# Reading an antibody interface on ribosomal protein uS17

How can an antibody grip a surface where charged side chains lie among exposed aromatic and aliphatic ones? Hydrophobic groups favor burial, while charges give up water reluctantly unless offered polar partners. This site on small ribosomal subunit protein uS17, from TACK group archaea, presents both.

Target: MSLRKLPDYIVRDVNPPSSECNDKNCPWHGKINLRKGILEGEVISTKMTGTVTVLVEYLLYSKKYNRYERRRSKIHAHLPPCITVKEGDKVRIAEVRRLAKTVSHVVVGTLSKQS

Starting antibody Fv: VH: QVQLQESGPGLVKPSETLSLTCTVSGGSSSSSSYSGGWIRQPPGKGLEWIGSIDDSRKTYYNPSLKSRVTISVDTSKNQFSLKMNSMTAADTAVYYCARLSPIFPLIDHPLKVYYFDYWGQGTLVTVSS VL: QSALTQPPSVSGAPGQRVAISCTGSSADIDFLLYLHWYQQLPRTAPKLLIYGVLMRPSGVPDRFSGSQSGTSASLVITGLQPEDEADYFCQSYDTSRNVRVFGTGTKVTVL

All structures and outcomes here come from computation rather than experiment. Numbering is sequential along each chain. Binder residues carry HC (heavy chain) or LC (light chain); unprefixed residues are the target's. Each design modifies the best so far, the incumbent, and its substitutions are kept only if it takes that place.

## HC S31M, LC L32H and LC L33W

Problem: What follows from these substitutions in CDR-H1 and CDR-L1?

Solution: They are predicted to be deleterious. HC Met31 loses serine's hydrogen bond to Asp8, and HC Ser35 releases Arg12. LC His32 gains contacts with Tyr61 and Tyr68, while LC Trp33 meets Leu59 instead of Tyr68. The polar losses may outweigh the gains.

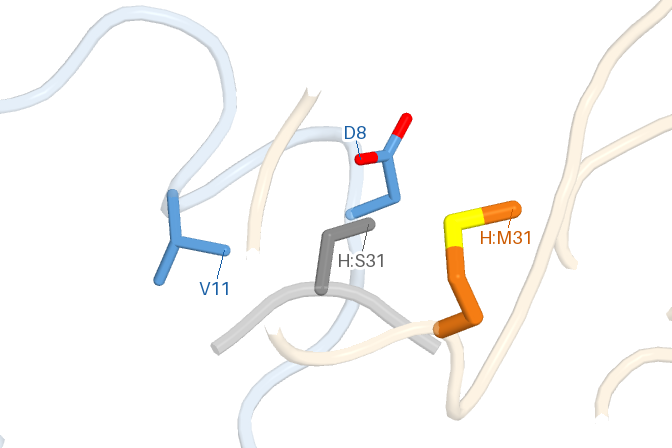
HC S31M near Asp8 and Val11, with the old side chain gray, the new orange and target residues blue. Throughout, dashed lines are the polar contacts of just the one model drawn; only those that persist from model to model count as bonds in the text.

## HC Y60N, HC P105V and LC V53L

Problem: How does changing CDR-H2, CDR-H3 and CDR-L2 together fare?

Solution: This design is predicted to be beneficial and becomes the incumbent. In a shifted pose, HC Val105 rests on Leu59, whereas proline met Leu39, and the longer LC Leu53 reaches Tyr68. HC residue 60 makes no lasting contact either way. Added hydrophobic packing plausibly helps, but no substitution can take sole credit.

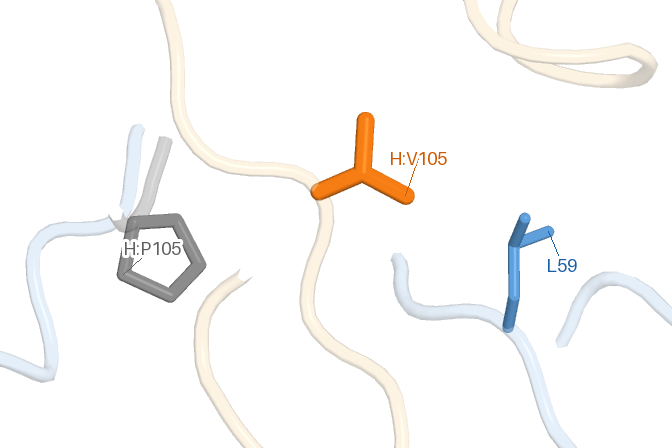
HC P105V beside Leu59, with the old binder overlaid on the new pose.

## LC L53V, LC L54Y and LC M55F

Problem: What if CDR-L2 takes a valine and two aromatic rings?

Solution: By the model, this design is far less likely to bind. LC Val53 loses Tyr68, LC Phe55 loses Arg70, and LC Tyr54 exchanges packing on Tyr68 and Glu69 for a hydrogen bond to the Tyr68 backbone. The pose moves, suggesting a poorer fit.

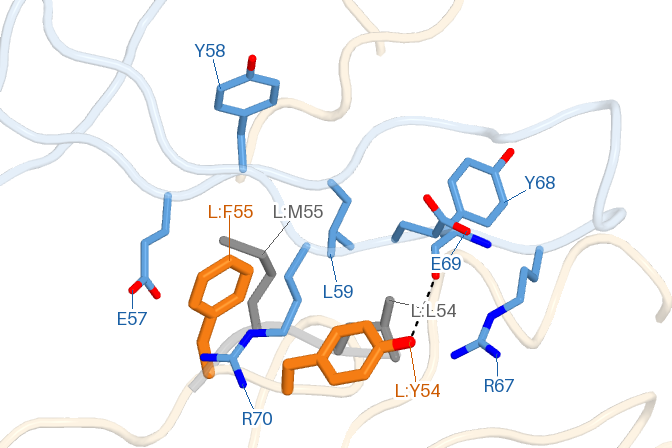
LC L54Y and M55F facing Glu57, Leu59, Tyr68 and Arg70.

## HC S31R, HC L100V and LC L33I

Problem: How does a CDR-H1 arginine combine with aliphatic swaps in CDR-H3 and CDR-L1?

Solution: The combination is predicted to be damaging. HC Val100 keeps its backbone bond to Arg12, and LC Ile33 stays on Tyr68. HC Arg31, despite its complementary charge, loses the hydrogen bond to Asp8, which may contribute.

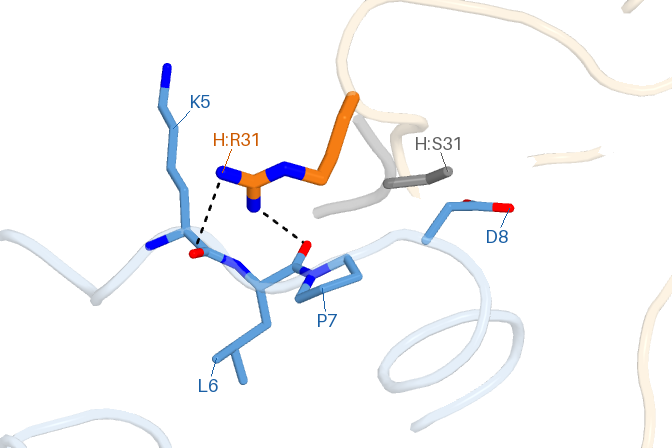
HC S31R near Lys5 and Asp8, with the old binder overlaid on the new pose.

## LC L54Y

Problem: What does this CDR-L2 tyrosine do alone?

Solution: It is predicted to be strongly deleterious. Leucine lies against Leu59, Tyr68, Glu69 and Arg70; tyrosine retains only Leu59 and Arg70. Neighboring LC Leu53 and LC Met55 also lose contacts, so the larger ring probably unseats the loop.

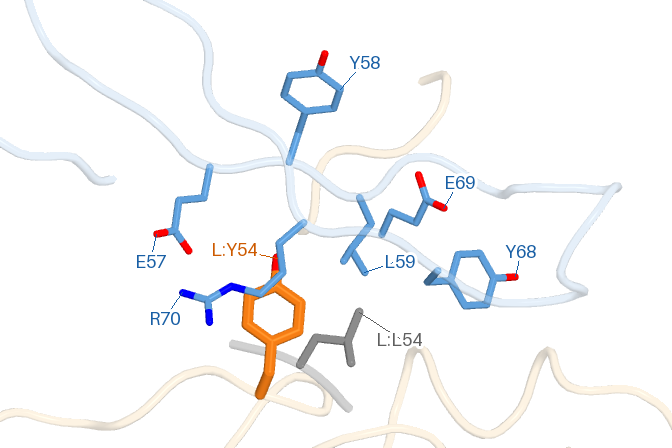
LC L54Y among Leu59, Tyr68, Glu69 and Arg70.

## HC F104L

Problem: How does leucine compare with phenylalanine in CDR-H3?

Solution: Leucine makes binding less likely, by the model. It keeps Ile38 but loses Tyr9, suggesting that spanning both takes a broad ring.

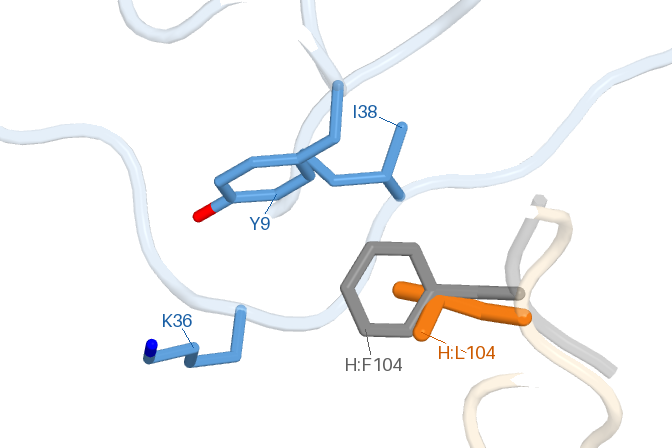
HC F104L beside Tyr9, Lys36 and Ile38.

## HC I103Y

Problem: What happens with tyrosine one position earlier in CDR-H3?

Solution: Predicted to be advantageous, it joins the incumbent. Isoleucine presses a nonpolar side chain against charged Glu40, whereas tyrosine hydrogen-bonds to the Glu57 backbone, plausibly a better chemical match. CDR-H1 also gains contacts with Asp13 and Val14.

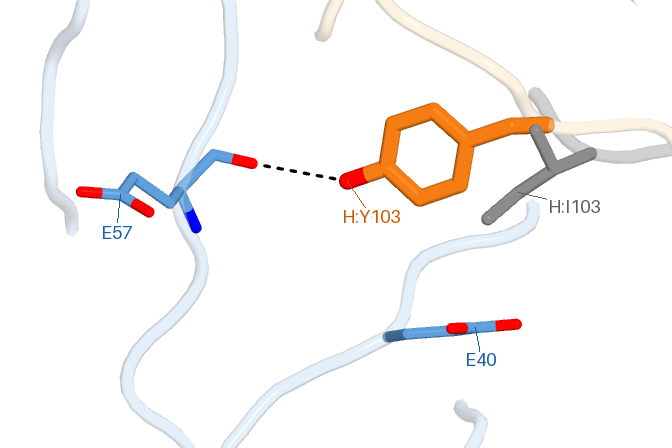
HC I103Y with Glu40 and Glu57.

## HC K112Y

Problem: What comes of exchanging a CDR-H3 charge for a ring?

Solution: The exchange is predicted to be deleterious. Lysine lies against Tyr9, while tyrosine leaves it to bond with the Lys36 backbone. That bond apparently cannot repay the loss of Tyr9 and of CDR-H1 contacts with Asp13 and Val14.

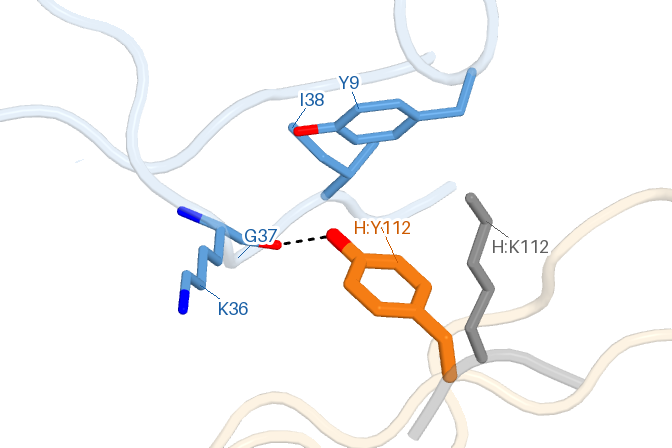
HC K112Y near Tyr9 and Lys36.

## HC V105P

Problem: What if the original proline returns to CDR-H3?

Solution: The reversion is predicted to be beneficial and is carried forward. Both residues touch Leu59 and share a backbone hydrogen bond with it, so their own contacts do not explain the gain. LC Leu33 now reaches Leu59 too, and proline may steady the loop in this pose.

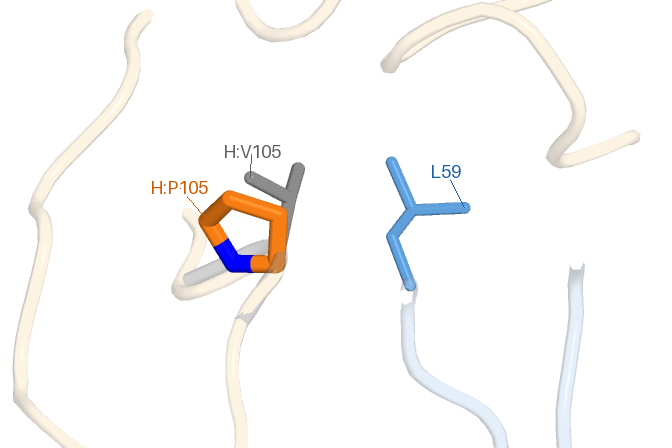
HC V105P against Leu59.

## LC D28N

Problem: Does removing a CDR-L1 charge matter?

Solution: The substitution is predicted to be neutral, and the incumbent stays. Neither side chain engages the target consistently, and contact changes elsewhere seem to balance.

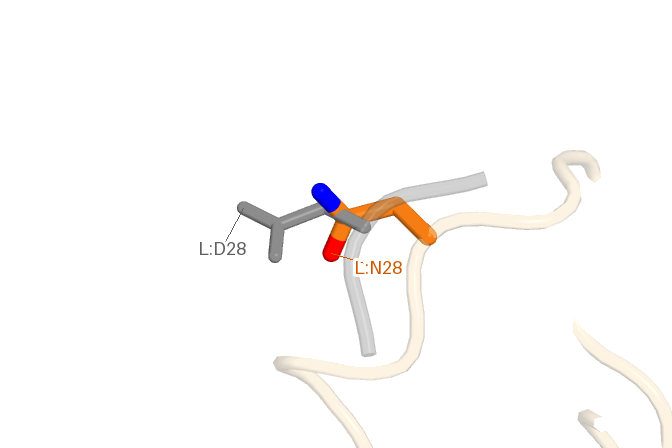
LC D28N, with no target residue close enough to draw.

## LC D30E

Problem: What does lengthening a CDR-L1 acid do?

Solution: Glutamate is predicted to be tolerated, without displacing the incumbent. It only grazes Tyr68, to which aspartate hydrogen-bonds, so that bond appears dispensable.

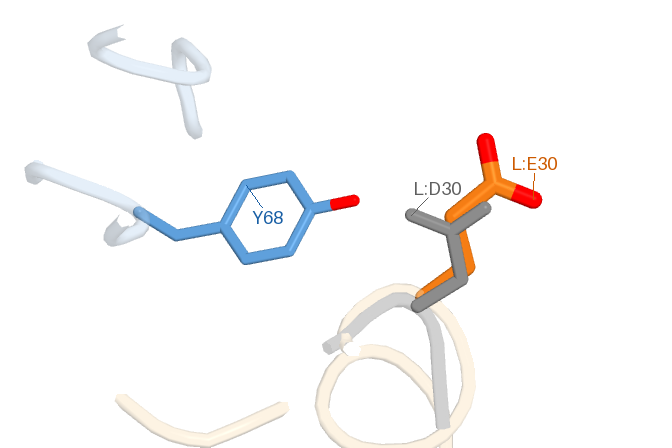
LC D30E beside Tyr68.

## HC R99A, HC F104T and LC G52E

Problem: How do two smaller CDR-H3 residues fare with a CDR-L2 acid?

Solution: They are predicted to be severely damaging. HC Ala99 loses arginine's salt bridge to Asp13, and HC Thr104 trades Tyr9 and Ile38 for a bond to the Lys36 backbone. LC Glu52, like glycine, hardly meets Leu59. The pose shifts, perhaps because two anchors go at once.

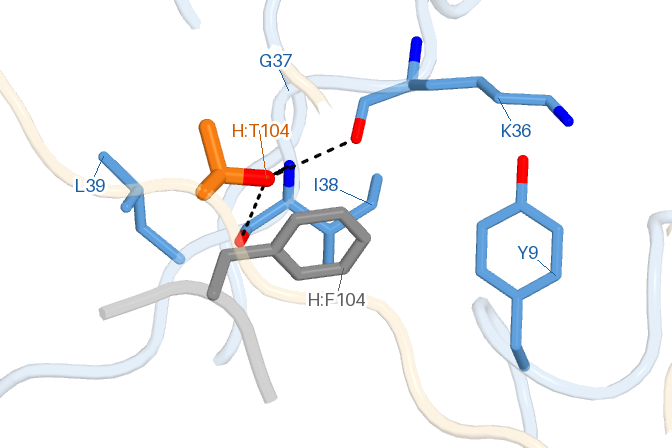
HC F104T near Tyr9, Lys36 and Ile38.

## HC F104L, HC I107K and HC Y118R

Problem: What if CDR-H3 receives a leucine and two positive charges?

Solution: Binding becomes much less likely, by the model. HC Lys107 keeps Tyr58 and adds a bond to Ser73, while HC Arg118 merely brushes Asp13. HC Leu104 loses Tyr9 and most contact with Ile38, and HC Ser28 releases Asp13 and Val14; these losses probably dominate.

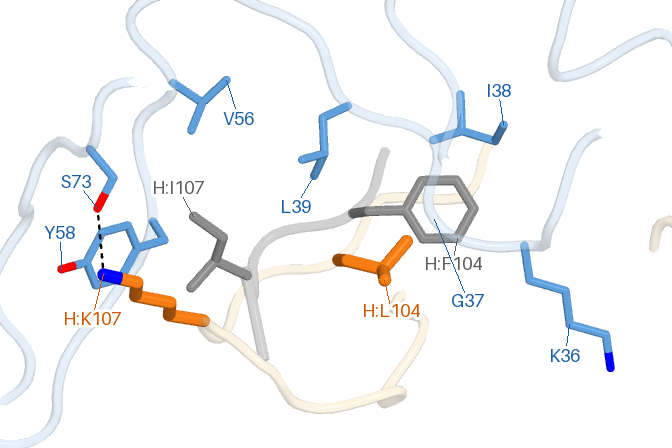
HC I107K and F104L with Ile38, Tyr58 and Ser73.

## HC F104W

Problem: How does a larger ring suit this CDR-H3 position?

Solution: Tryptophan is predicted to be neutral, so phenylalanine remains. Both span Tyr9 and Ile38, which seems to matter more than the ring's identity.

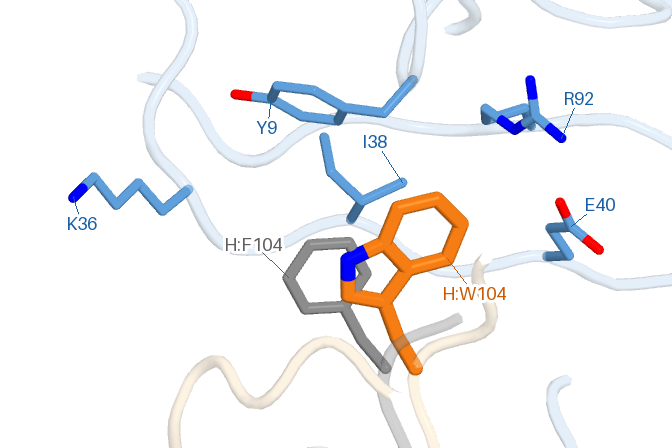
HC F104W near Tyr9, Ile38, Glu40 and Arg92.

## HC S35G, HC S101F and HC F104L

Problem: What results when serines in CDR-H1 and CDR-H3 change along with the phenylalanine?

Solution: The design is predicted to be strongly deleterious. Both serines hydrogen-bond to Arg12, and neither replacement has a hydroxyl to do so. HC Leu104 also loses Tyr9 and scarcely reaches Ile38, so polar and packing losses likely add up.

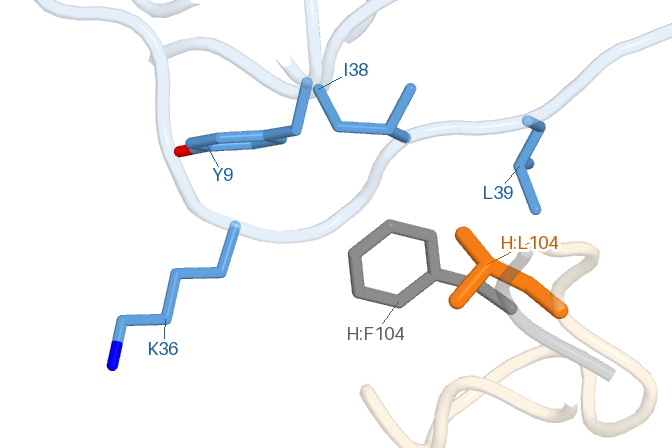
HC F104L near Tyr9, Ile38 and Leu39.

## HC S33N, HC F104V and LC I29F

Problem: What happens when CDR-H1 gains an amide, CDR-H3 a valine and CDR-L1 a ring?

Solution: This set is predicted to be damaging. HC Asn33 settles against Asp8, but HC Val104 loses Tyr9 and only skims Ile38. LC Phe29 just grazes Tyr61, where isoleucine fits against Tyr61, Asn66 and Tyr68. Either packing loss could be responsible.

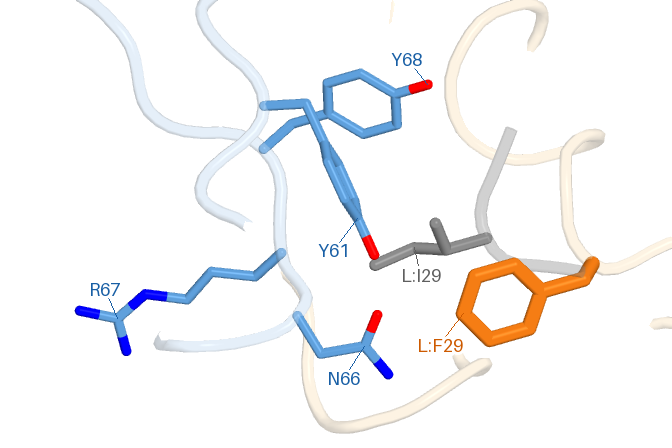
LC I29F beside Tyr61, Asn66 and Tyr68.

## HC F104D

Problem: What does an acid do in place of the CDR-H3 phenylalanine?

Solution: The model rates this design less likely to bind. Short, charged aspartate misses Tyr9 and hardly touches Ile38, consistent with this patch preferring an aromatic partner.

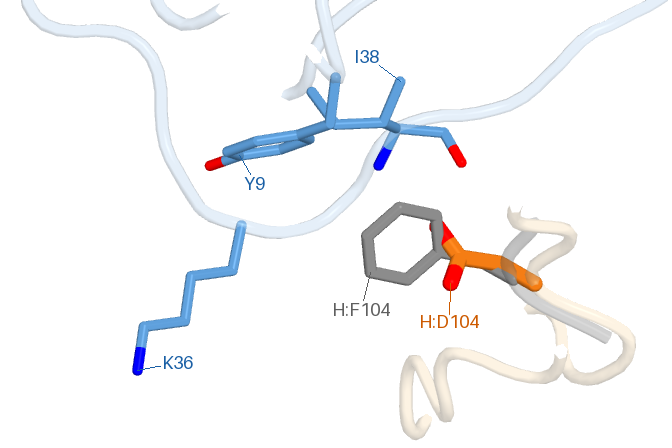
HC F104D near Tyr9, Lys36 and Ile38.

## The resulting design

The best design carries HC Y60N, HC I103Y and LC V53L, with HC Pro105 restored. By the model, it is far more likely to bind than the start, and its interface is predicted with confidence.

Final sequence: VH: QVQLQESGPGLVKPSETLSLTCTVSGGSSSSSSYSGGWIRQPPGKGLEWIGSIDDSRKTNYNPSLKSRVTISVDTSKNQFSLKMNSMTAADTAVYYCARLSPYFPLIDHPLKVYYFDYWGQGTLVTVSS VL: QSALTQPPSVSGAPGQRVAISCTGSSADIDFLLYLHWYQQLPRTAPKLLIYGLLMRPSGVPDRFSGSQSGTSASLVITGLQPEDEADYFCQSYDTSRNVRVFGTGTKVTVL

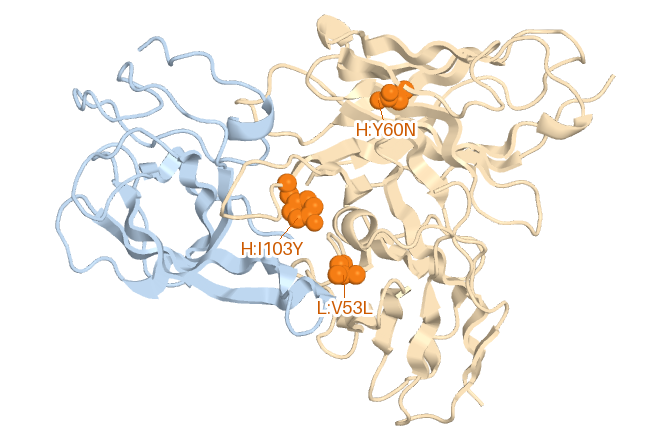
The final complex, with the target pale blue, the binder pale orange and side chains that differ from the start as orange spheres.

## What this target wants

In CDR-H3, the predictions favor an aromatic at HC 104 spanning Tyr9 and Ile38, HC Pro105 against Leu59, and HC Lys112 against Tyr9. They also prefer tyrosine to isoleucine at HC 103, although its bond to Glu57 does not persist in the final interface.

Around Leu59 and Tyr68, they favor aliphatic side chains, most clearly LC Leu54 and more tentatively LC Leu53 and LC Ile29. The charged patch appears to want HC Ser31 for Asp8, HC Ser35 and HC Ser101 for Arg12, and HC Arg99 for Asp13, though these change only in combinations.

The predictions argue against tyrosine at LC 54 or HC 112, smaller nonaromatic residues at HC 104, and removing those serine hydroxyls. Here a new hydrogen bond often fails to compensate for lost hydrophobic packing.